Researcher: How does a small binder grip a surface where a few exposed leucine and methionine side chains lie among amides, hydroxyls and arginines? It has to cover the greasy spots while leaving polar groups with partners. The target is a putative Xre family DNA-binding protein from Mycobacteriales.

Target sequence: MSSDESQRFGPESMSRSVLRGFDPARFETARTEKGLSRSDLARMAKIKTVETIRRWEKGLAAPQIDVLGRAITCLGVAPDSVILTEPAERYLSDWRHLTLQTQPELAASAGLSTNLVAQLELGLGTLTDDRAERLATALGITSEEVRSSYERVRARPAGTPA

Starting 84-residue minibinder: MYSFFIFVNEKDEVTVLARDLESPSGDWTEVPKTEEILKSKKKIIEVAKKYSKDGEDNGYQLDLKDELKSLKELLEKINELAKQ

Predicted starting complex, target first:
Amino acid sequence: MSSDESQRFGPESMSRSVLRGFDPARFETARTEKGLSRSDLARMAKIKTVETIRRWEKGLAAPQIDVLGRAITCLGVAPDSVILTEPAERYLSDWRHLTLQTQPELAASAGLSTNLVAQLELGLGTLTDDRAERLATALGITSEEVRSSYERVRARPAGTPA
Amino acid sequence: MYSFFIFVNEKDEVTVLARDLESPSGDWTEVPKTEEILKSKKKIIEVAKKYSKDGEDNGYQLDLKDELKSLKELLEKINELAKQ
């Protein structure tokens, strides 16, 4: 039932969206401390069903970054308060998630094709100096960190989601 | 409906990316290396090398333009391209 707003877990998914570090308990705490029911948040963030938020908070579905980003913005919390990754262990895609951008949005900001962004986030393609500088500017990090995060994802163990 | 993109590196390792055309995010995600992909590996590599757009030093890229319903249709398209 999680549709275009969340990635379903199960054998029916052709491919799997990866959003590392989403913390269901911290997300729920942020919502309840703001005094919002799940219904309130769904309405404010233009999320199609309250069930989507329930599944996120129960750990039953991983959010898609565009929908999660709307929810985080409505909650008024820092993305890194509910998307928990260690800076020294971040893959390139983790930095994008902390900016609440989809691949097309990052690609547009960096002046790169979406396809190239997707390749680089898996450690594929070629991370030229120009591409590293473009991504660094778009992500608000240094080009050294872009290179480090790219090399880290490229060297990840087989089967590690990125 | 999906778009597919295939990358084959210098070690003949195959990565298949898919974008769900019905998803508003527009993100590309990696298709798991199922038995179907593994069984078709040699043919995928053959087609990627035959139709690749050069521009990357470390592999072959095949950007399929077709909008396809499934991995099965991707593999049928790969078979069709191999015959040309």

Modeller: Each candidate is built on and compared with the reference, the best design so far. All structures and binding changes here are computed predictions, not measurements.

Researcher: What does Glu22→Arg + Val31→Leu + Leu71→Tyr do in the binder?

Modeller: Predicted affinity is essentially unchanged, so the start remains the reference. Binder Val31 rests against target Met14, whereas leucine only grazes Met14 and Ser13. Binder position 71 loses a faint Met14 contact, and neither residue at 22 engages the target steadily.

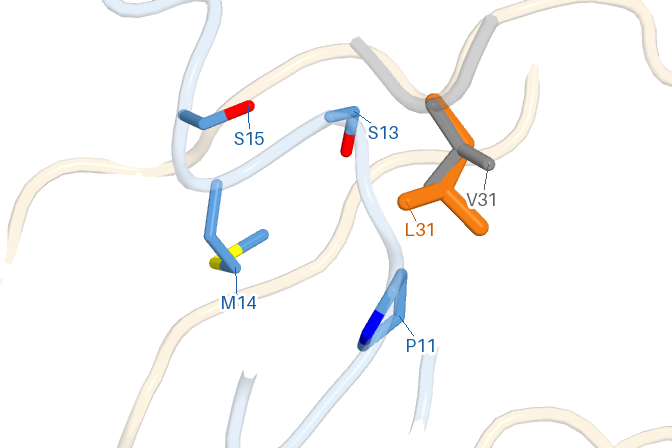
Binder Val31→Leu near target Pro11, Ser13, Met14 and Ser15, with the old side chain gray, the new one orange and target residues blue. Dashes in these pictures mark polar contacts in a single prediction; the text counts only contacts that most of the models share.

Researcher: And Tyr2→Trp + Phe7→Gln + Asn58→Gln?

Modeller: It is predicted to bind far worse. In the reference, binder Tyr2 and Phe7 cover target Met14 and Leu124, and binder Asn58 hydrogen-bonds to the backbone of target Gly125. The candidate cannot be placed reliably. Losing the ring beside Leu124 may matter, but that mutation is not isolated.

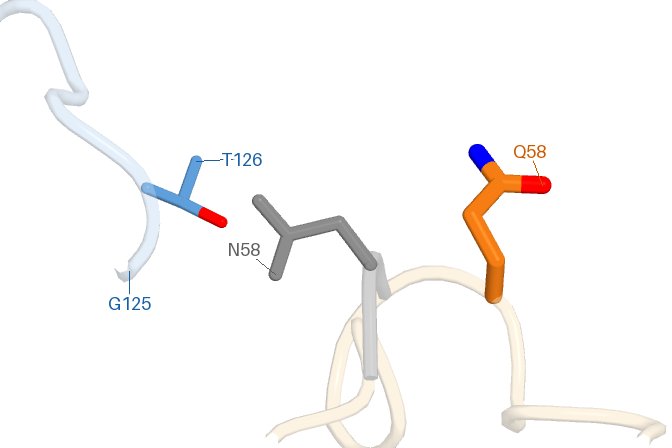
Binder Asn58→Gln, overlaid on the reference pose, with target Gly125 and Thr126.

Researcher: What about Ala18→Leu + Pro24→Gly + Gln61→Gly?

Modeller: Predicted affinity increases, and this becomes the reference. Binder Leu18 keeps alanine's contact with target Met14 and also reaches Ser15. Binder Gly24, like the proline, only brushes target Asp66, while Gly61 gives up a hydrogen bond to target Gln119. The larger leucine may fill space better, though the glycines could also contribute.

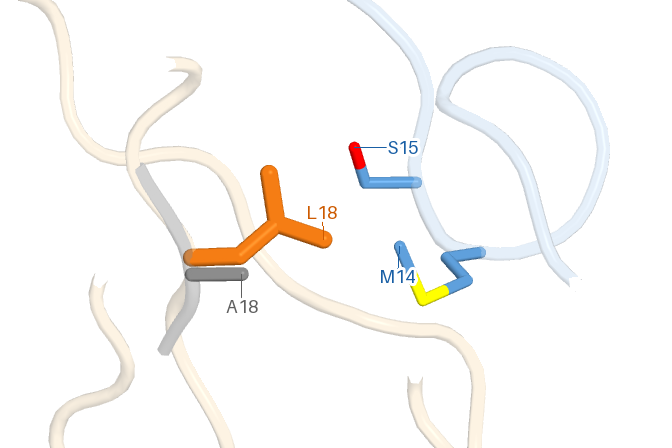
Binder Ala18→Leu with target Met14 and Ser15.

Researcher: How does Phe7→Tyr + Leu18→Val + Asp20→Phe fare?

Modeller: It scores far below the reference. Binder Phe7 lies against target Leu124 beforehand, Leu18 against target Met14 and Ser15, and binder Asp20 has no lasting partner. With no trustworthy arrangement for the candidate, the contacts cannot say which mutation is responsible.

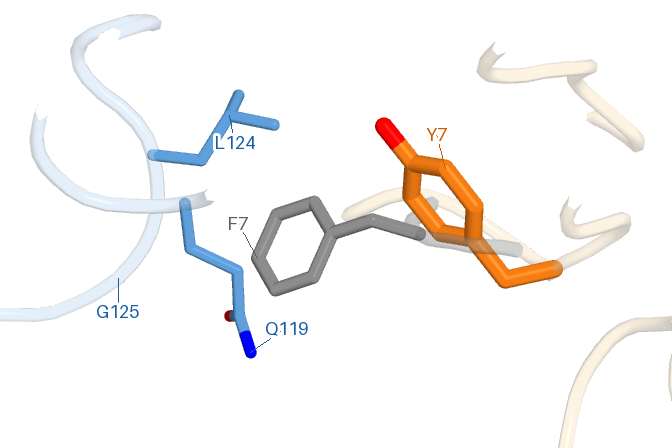
Binder Phe7→Tyr, overlaid on the reference pose, with target Gln119, Leu124 and Gly125.

Researcher: And Trp28→Ser + Asp57→Thr + Ser70→Trp?

Modeller: Predicted affinity decreases sharply. Binder Ser28 retains the backbone hydrogen bond to target Gln103, but loses the ring's packing against Thr114, Asn115 and Ala118. Binder Thr57 lacks aspartate's salt bridge to target Arg131, and binder Trp70 finds no steady contact. The binder shifts, bringing its Arg19 to target Thr114 and Asn115 and taking its Tyr2 and Leu18 off target Met14.

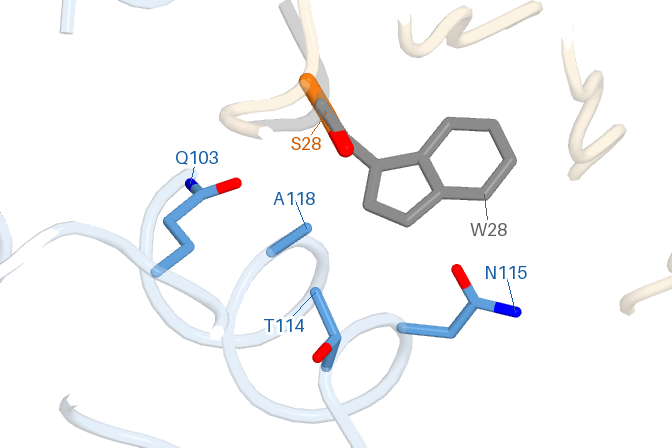
Binder Trp28→Ser with target Gln103, Thr114, Asn115 and Ala118.

Researcher: What comes of Gly24→Asp + Asp57→His + Lys72→Glu?

Modeller: It scores about level with the reference, which stays. Binder His57 trades the salt bridge with target Arg131 for a hydrogen bond to Gln119, suggesting that the bridge is replaceable. Binder Asp24 sits near the like charge of target Asp66, binder Tyr2 leaves target Met14, and binder position 72 remains unengaged.

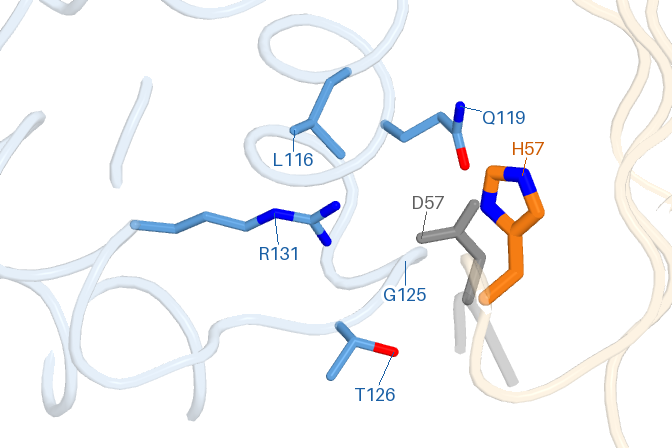
Binder Asp57→His with target Gln119, Thr126 and Arg131.

Researcher: And Asp27→His + Leu71→Ile + Lys72→Arg?

Modeller: Together they are predicted to impair binding severely, and no dependable complex emerges. In the reference, binder Asp27 reaches from a loop to form a salt bridge with target Arg96 and a hydrogen bond to the Gln103 backbone. Histidine lacks that negative charge, a plausible cause. However, binder Leu71, which contacts target Met14, changes too.

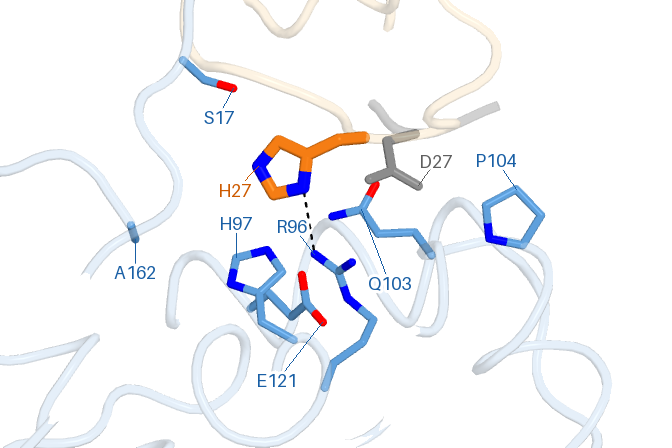
Binder Asp27→His with target Arg96, His97, Gln103 and Pro104.

Researcher: How about Phe4→Tyr + Glu56→Gln + Leu71→Gly?

Modeller: Predicted binding is about the same, so the reference is kept. Binder positions 2, 4, 18 and 71 all lose their packing against target Met14, which suggests those contacts are dispensable. Binder position 56 loses its backbone hydrogen bond to target Thr126, while binder Glu30 gains one to target Ser15, perhaps compensating.

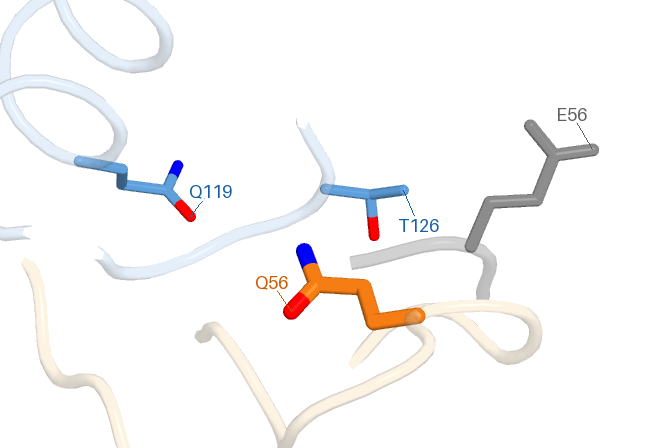
Binder Glu56→Gln with target Gln119 and Thr126.

Researcher: And Phe4→Met + Asp57→Thr + Ser70→Trp?

Modeller: This candidate is far inferior by the score. None of the new residues holds a contact, the bridge to target Arg131 disappears, and the binder slides away from target Met14 and Ser15. Both candidates containing Asp57→Thr + Ser70→Trp shift and fare badly, which casts suspicion on that pair and makes the earlier loss harder to pin on binder Ser28.

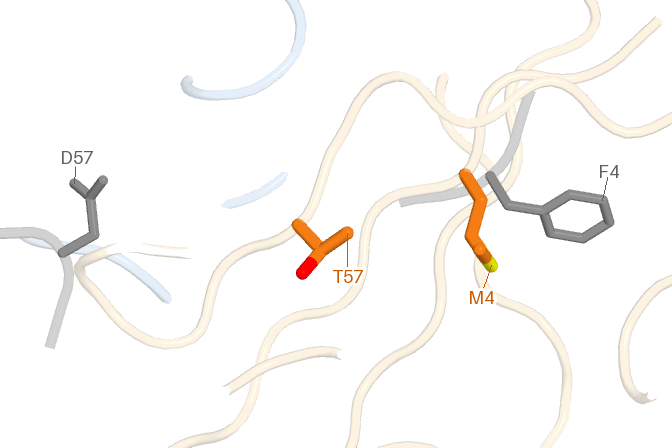
Binder Asp57→Thr + Phe4→Met, with the reference overlaid on the candidate's pose and no target residue near enough to draw.

Researcher: What does Gly26→Arg + Asp27→Glu + Glu30→Arg do?

Modeller: Predicted affinity decreases greatly, and the binder's placement becomes uncertain. Binder Gly26 and Glu30 make only glancing contacts beforehand. Glutamate at 27 keeps the charge, but its extra length may misalign the bridge to target Arg96. The new arginines could also be repelled by target Arg96 and Arg156.

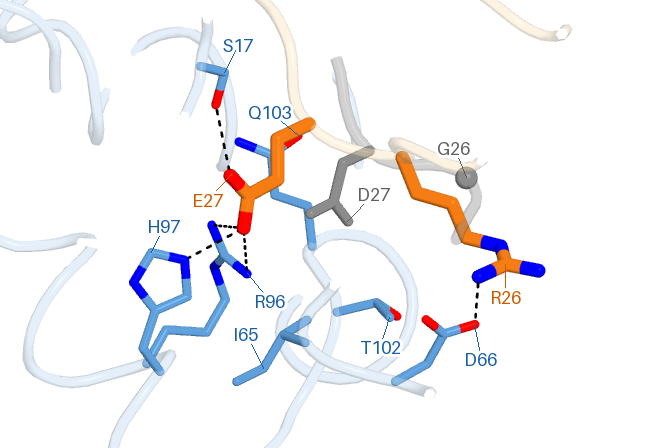
Binder Asp27→Glu + Gly26→Arg with target Asp66, Arg96, Thr102 and Gln103.

Researcher: And Ser3→Gln + Phe7→Tyr + Trp28→Phe?

Modeller: It is predicted to bind better and becomes the reference. On the binder's first strand, Tyr7 still covers target Leu124 and adds a hydrogen bond to the Gly125 backbone, as a hydroxyl-bearing ring can. Binder Phe28 preserves tryptophan's contacts, and Gln3 has no steady partner. Elsewhere, binder Ser25 gains a hydrogen bond to target Gln64, and binder Asp57 and Asn58 to target Thr126, while binder Leu18 leaves target Ser15. The earlier setback involving Tyr7 may therefore reflect its companion mutations.

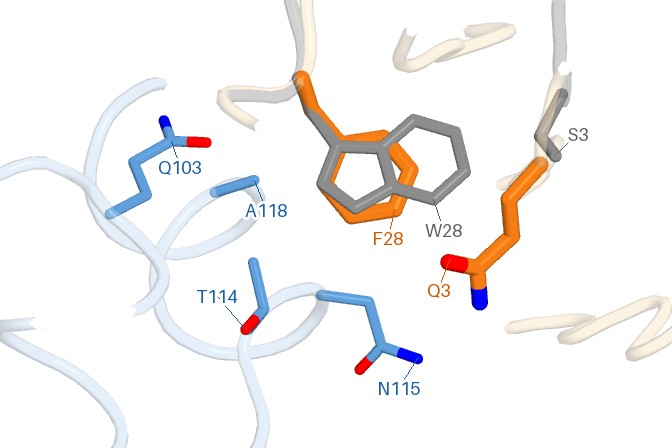
Binder Trp28→Phe + Ser3→Gln with target Gln103, Thr114, Asn115 and Ala118.

Researcher: What about Pro32→Ile + Glu56→Ser + Asn58→Ile?

Modeller: It scores far below the new reference, without a credible bound arrangement. Beforehand, binder Pro32 leans on target Met14, and the backbones of binder Glu56 and Asn58 hydrogen-bond to target Thr126. Other side chains could keep such bonds, so altered loop shape is one possible explanation.

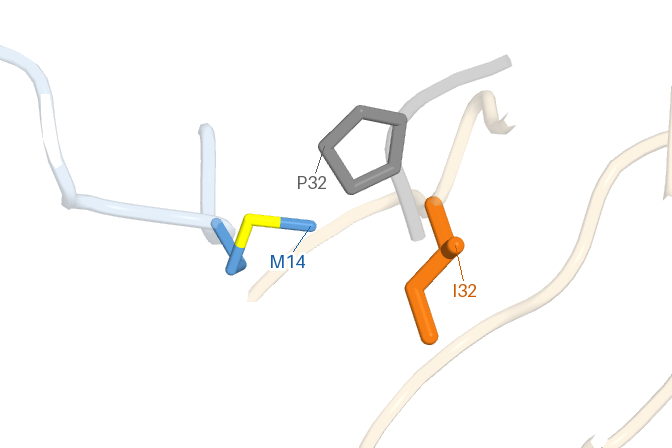
Binder Pro32→Ile, overlaid on the reference pose, with target Met14.

Researcher: And Asp27→Thr + Phe28→Arg + Glu30→Val?

Modeller: Binding is predicted to be much worse, and the new contacts cannot be assigned. The binder loses both the acid facing target Arg96 and the ring over target Thr114, Asn115 and Ala118. Either loss seems a likelier cause than replacing binder Glu30, which only skims target Ser15.

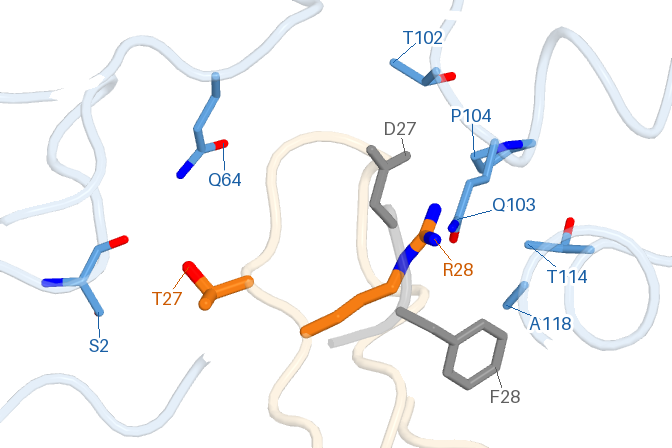
Binder Phe28→Arg + Asp27→Thr, overlaid on the reference pose, with target Thr102, Gln103, Thr114 and Ala118.

Researcher: How does Glu10→Ala + Gly26→Ala + Val31→Asn compare?

Modeller: By the score it is greatly inferior. Binder Ala10 cannot keep the salt bridge to target Arg154. Binder Ala26 meets target Thr102 and Pro104, and binder position 31 remains peripheral. The pose moves, gaining contacts such as a bridge from binder Glu30 to target Arg156 but shedding others at target Asp66, Asn115 and Thr126. The missing charge or the added methyl at 26 could be responsible.

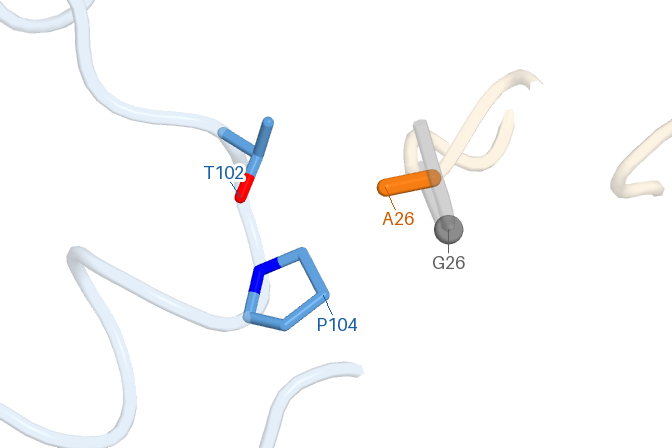
Binder Gly26→Ala with target Thr102 and Pro104.

Researcher: And Tyr7→Trp + Leu17→Arg + Phe28→Trp?

Modeller: These mutations are predicted to impair binding heavily. Binder Trp7 loses tyrosine's hold on target Leu124 and Gly125, hydrogen bond included. Binder Arg17 still lies against target Leu122, but brings a charge to a hydrophobic spot. Those seem the likelier causes, since binder Trp28 appears in earlier references and here adds a hydrogen bond to target Asn115.

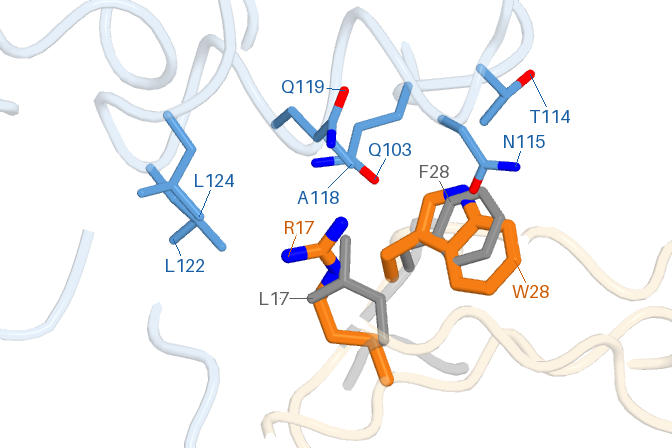
Binder Phe28→Trp + Leu17→Arg with target Gln103, Asn115, Ala118 and Leu122.

Researcher: What about Phe5→Leu + Leu17→Met + Thr29→Ser?

Modeller: It scores above the reference and replaces it. Binder Met17, flexible and nonpolar, reaches from the second strand to target Ala118 as well as Leu122. Binder Leu5 keeps target Asn115 but releases Gln119. Binder Ser29 exchanges packing against target Ser15 and Ser17 for a hydrogen bond to the Met14 backbone. Binder Glu30 gains a salt bridge to target Arg156, while binder Phe28 loses target Asn115 and binder Glu56 its bond to target Thr126. No single mutation can take the credit.

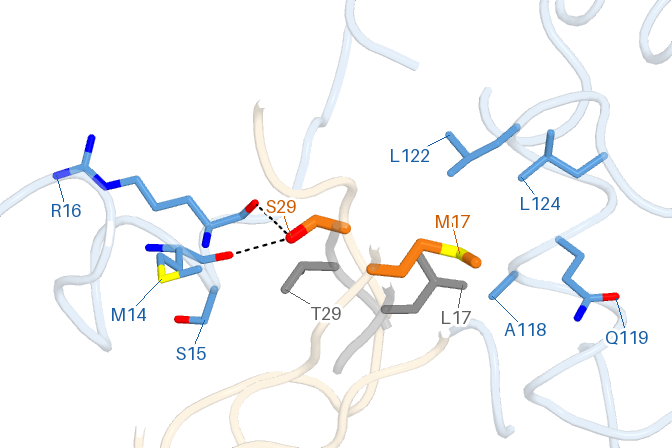
Binder Thr29→Ser + Leu17→Met with target Met14, Ser15, Ala118 and Leu122.

Researcher: Which design is best overall?

Modeller: That one, which is predicted to bind far better than the start. It carries Ser3→Gln + Phe5→Leu + Phe7→Tyr + Leu17→Met + Ala18→Leu + Pro24→Gly + Trp28→Phe + Thr29→Ser + Gln61→Gly.

Final sequence: MYQFLIYVNEKDEVTVMLRDLESGSGDFSEVPKTEEILKSKKKIIEVAKKYSKDGEDNGYGLDLKDELKSLKELLEKINELAKQ

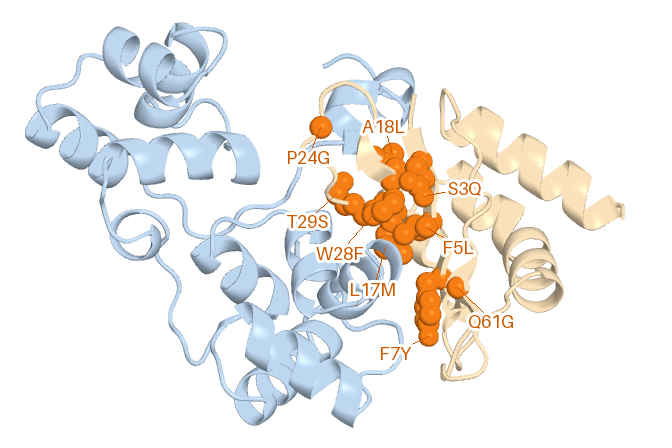
The final complex, with the target pale blue, the binder pale orange and side chains that differ from the start as orange spheres.

Researcher: So what does this target want from a binder?

Modeller: The predictions favor nonpolar cover for target Ala118, Leu122 and Leu124, surrounded by polar partners. On the binder, that means tyrosine at 7 to combine packing with a hydrogen bond, a nonpolar chain such as methionine at 17, and an aromatic ring at 28. They also favor binder acids facing target arginines: Asp27 at Arg96, Glu10 at Arg154 and Glu30 at Arg156. Leucines at binder positions 5 and 18 and serine at 29 accompany gains, whereas packing around target Met14 looks negotiable.

Because the mutations come in groups, the cautions are inferences too. The predictions disfavor replacing binder Asp27, removing the acid at 10, glutamine or tryptophan at 7, arginine at 17 or 28, enlarging Gly26, and pairing Thr57 with Trp70.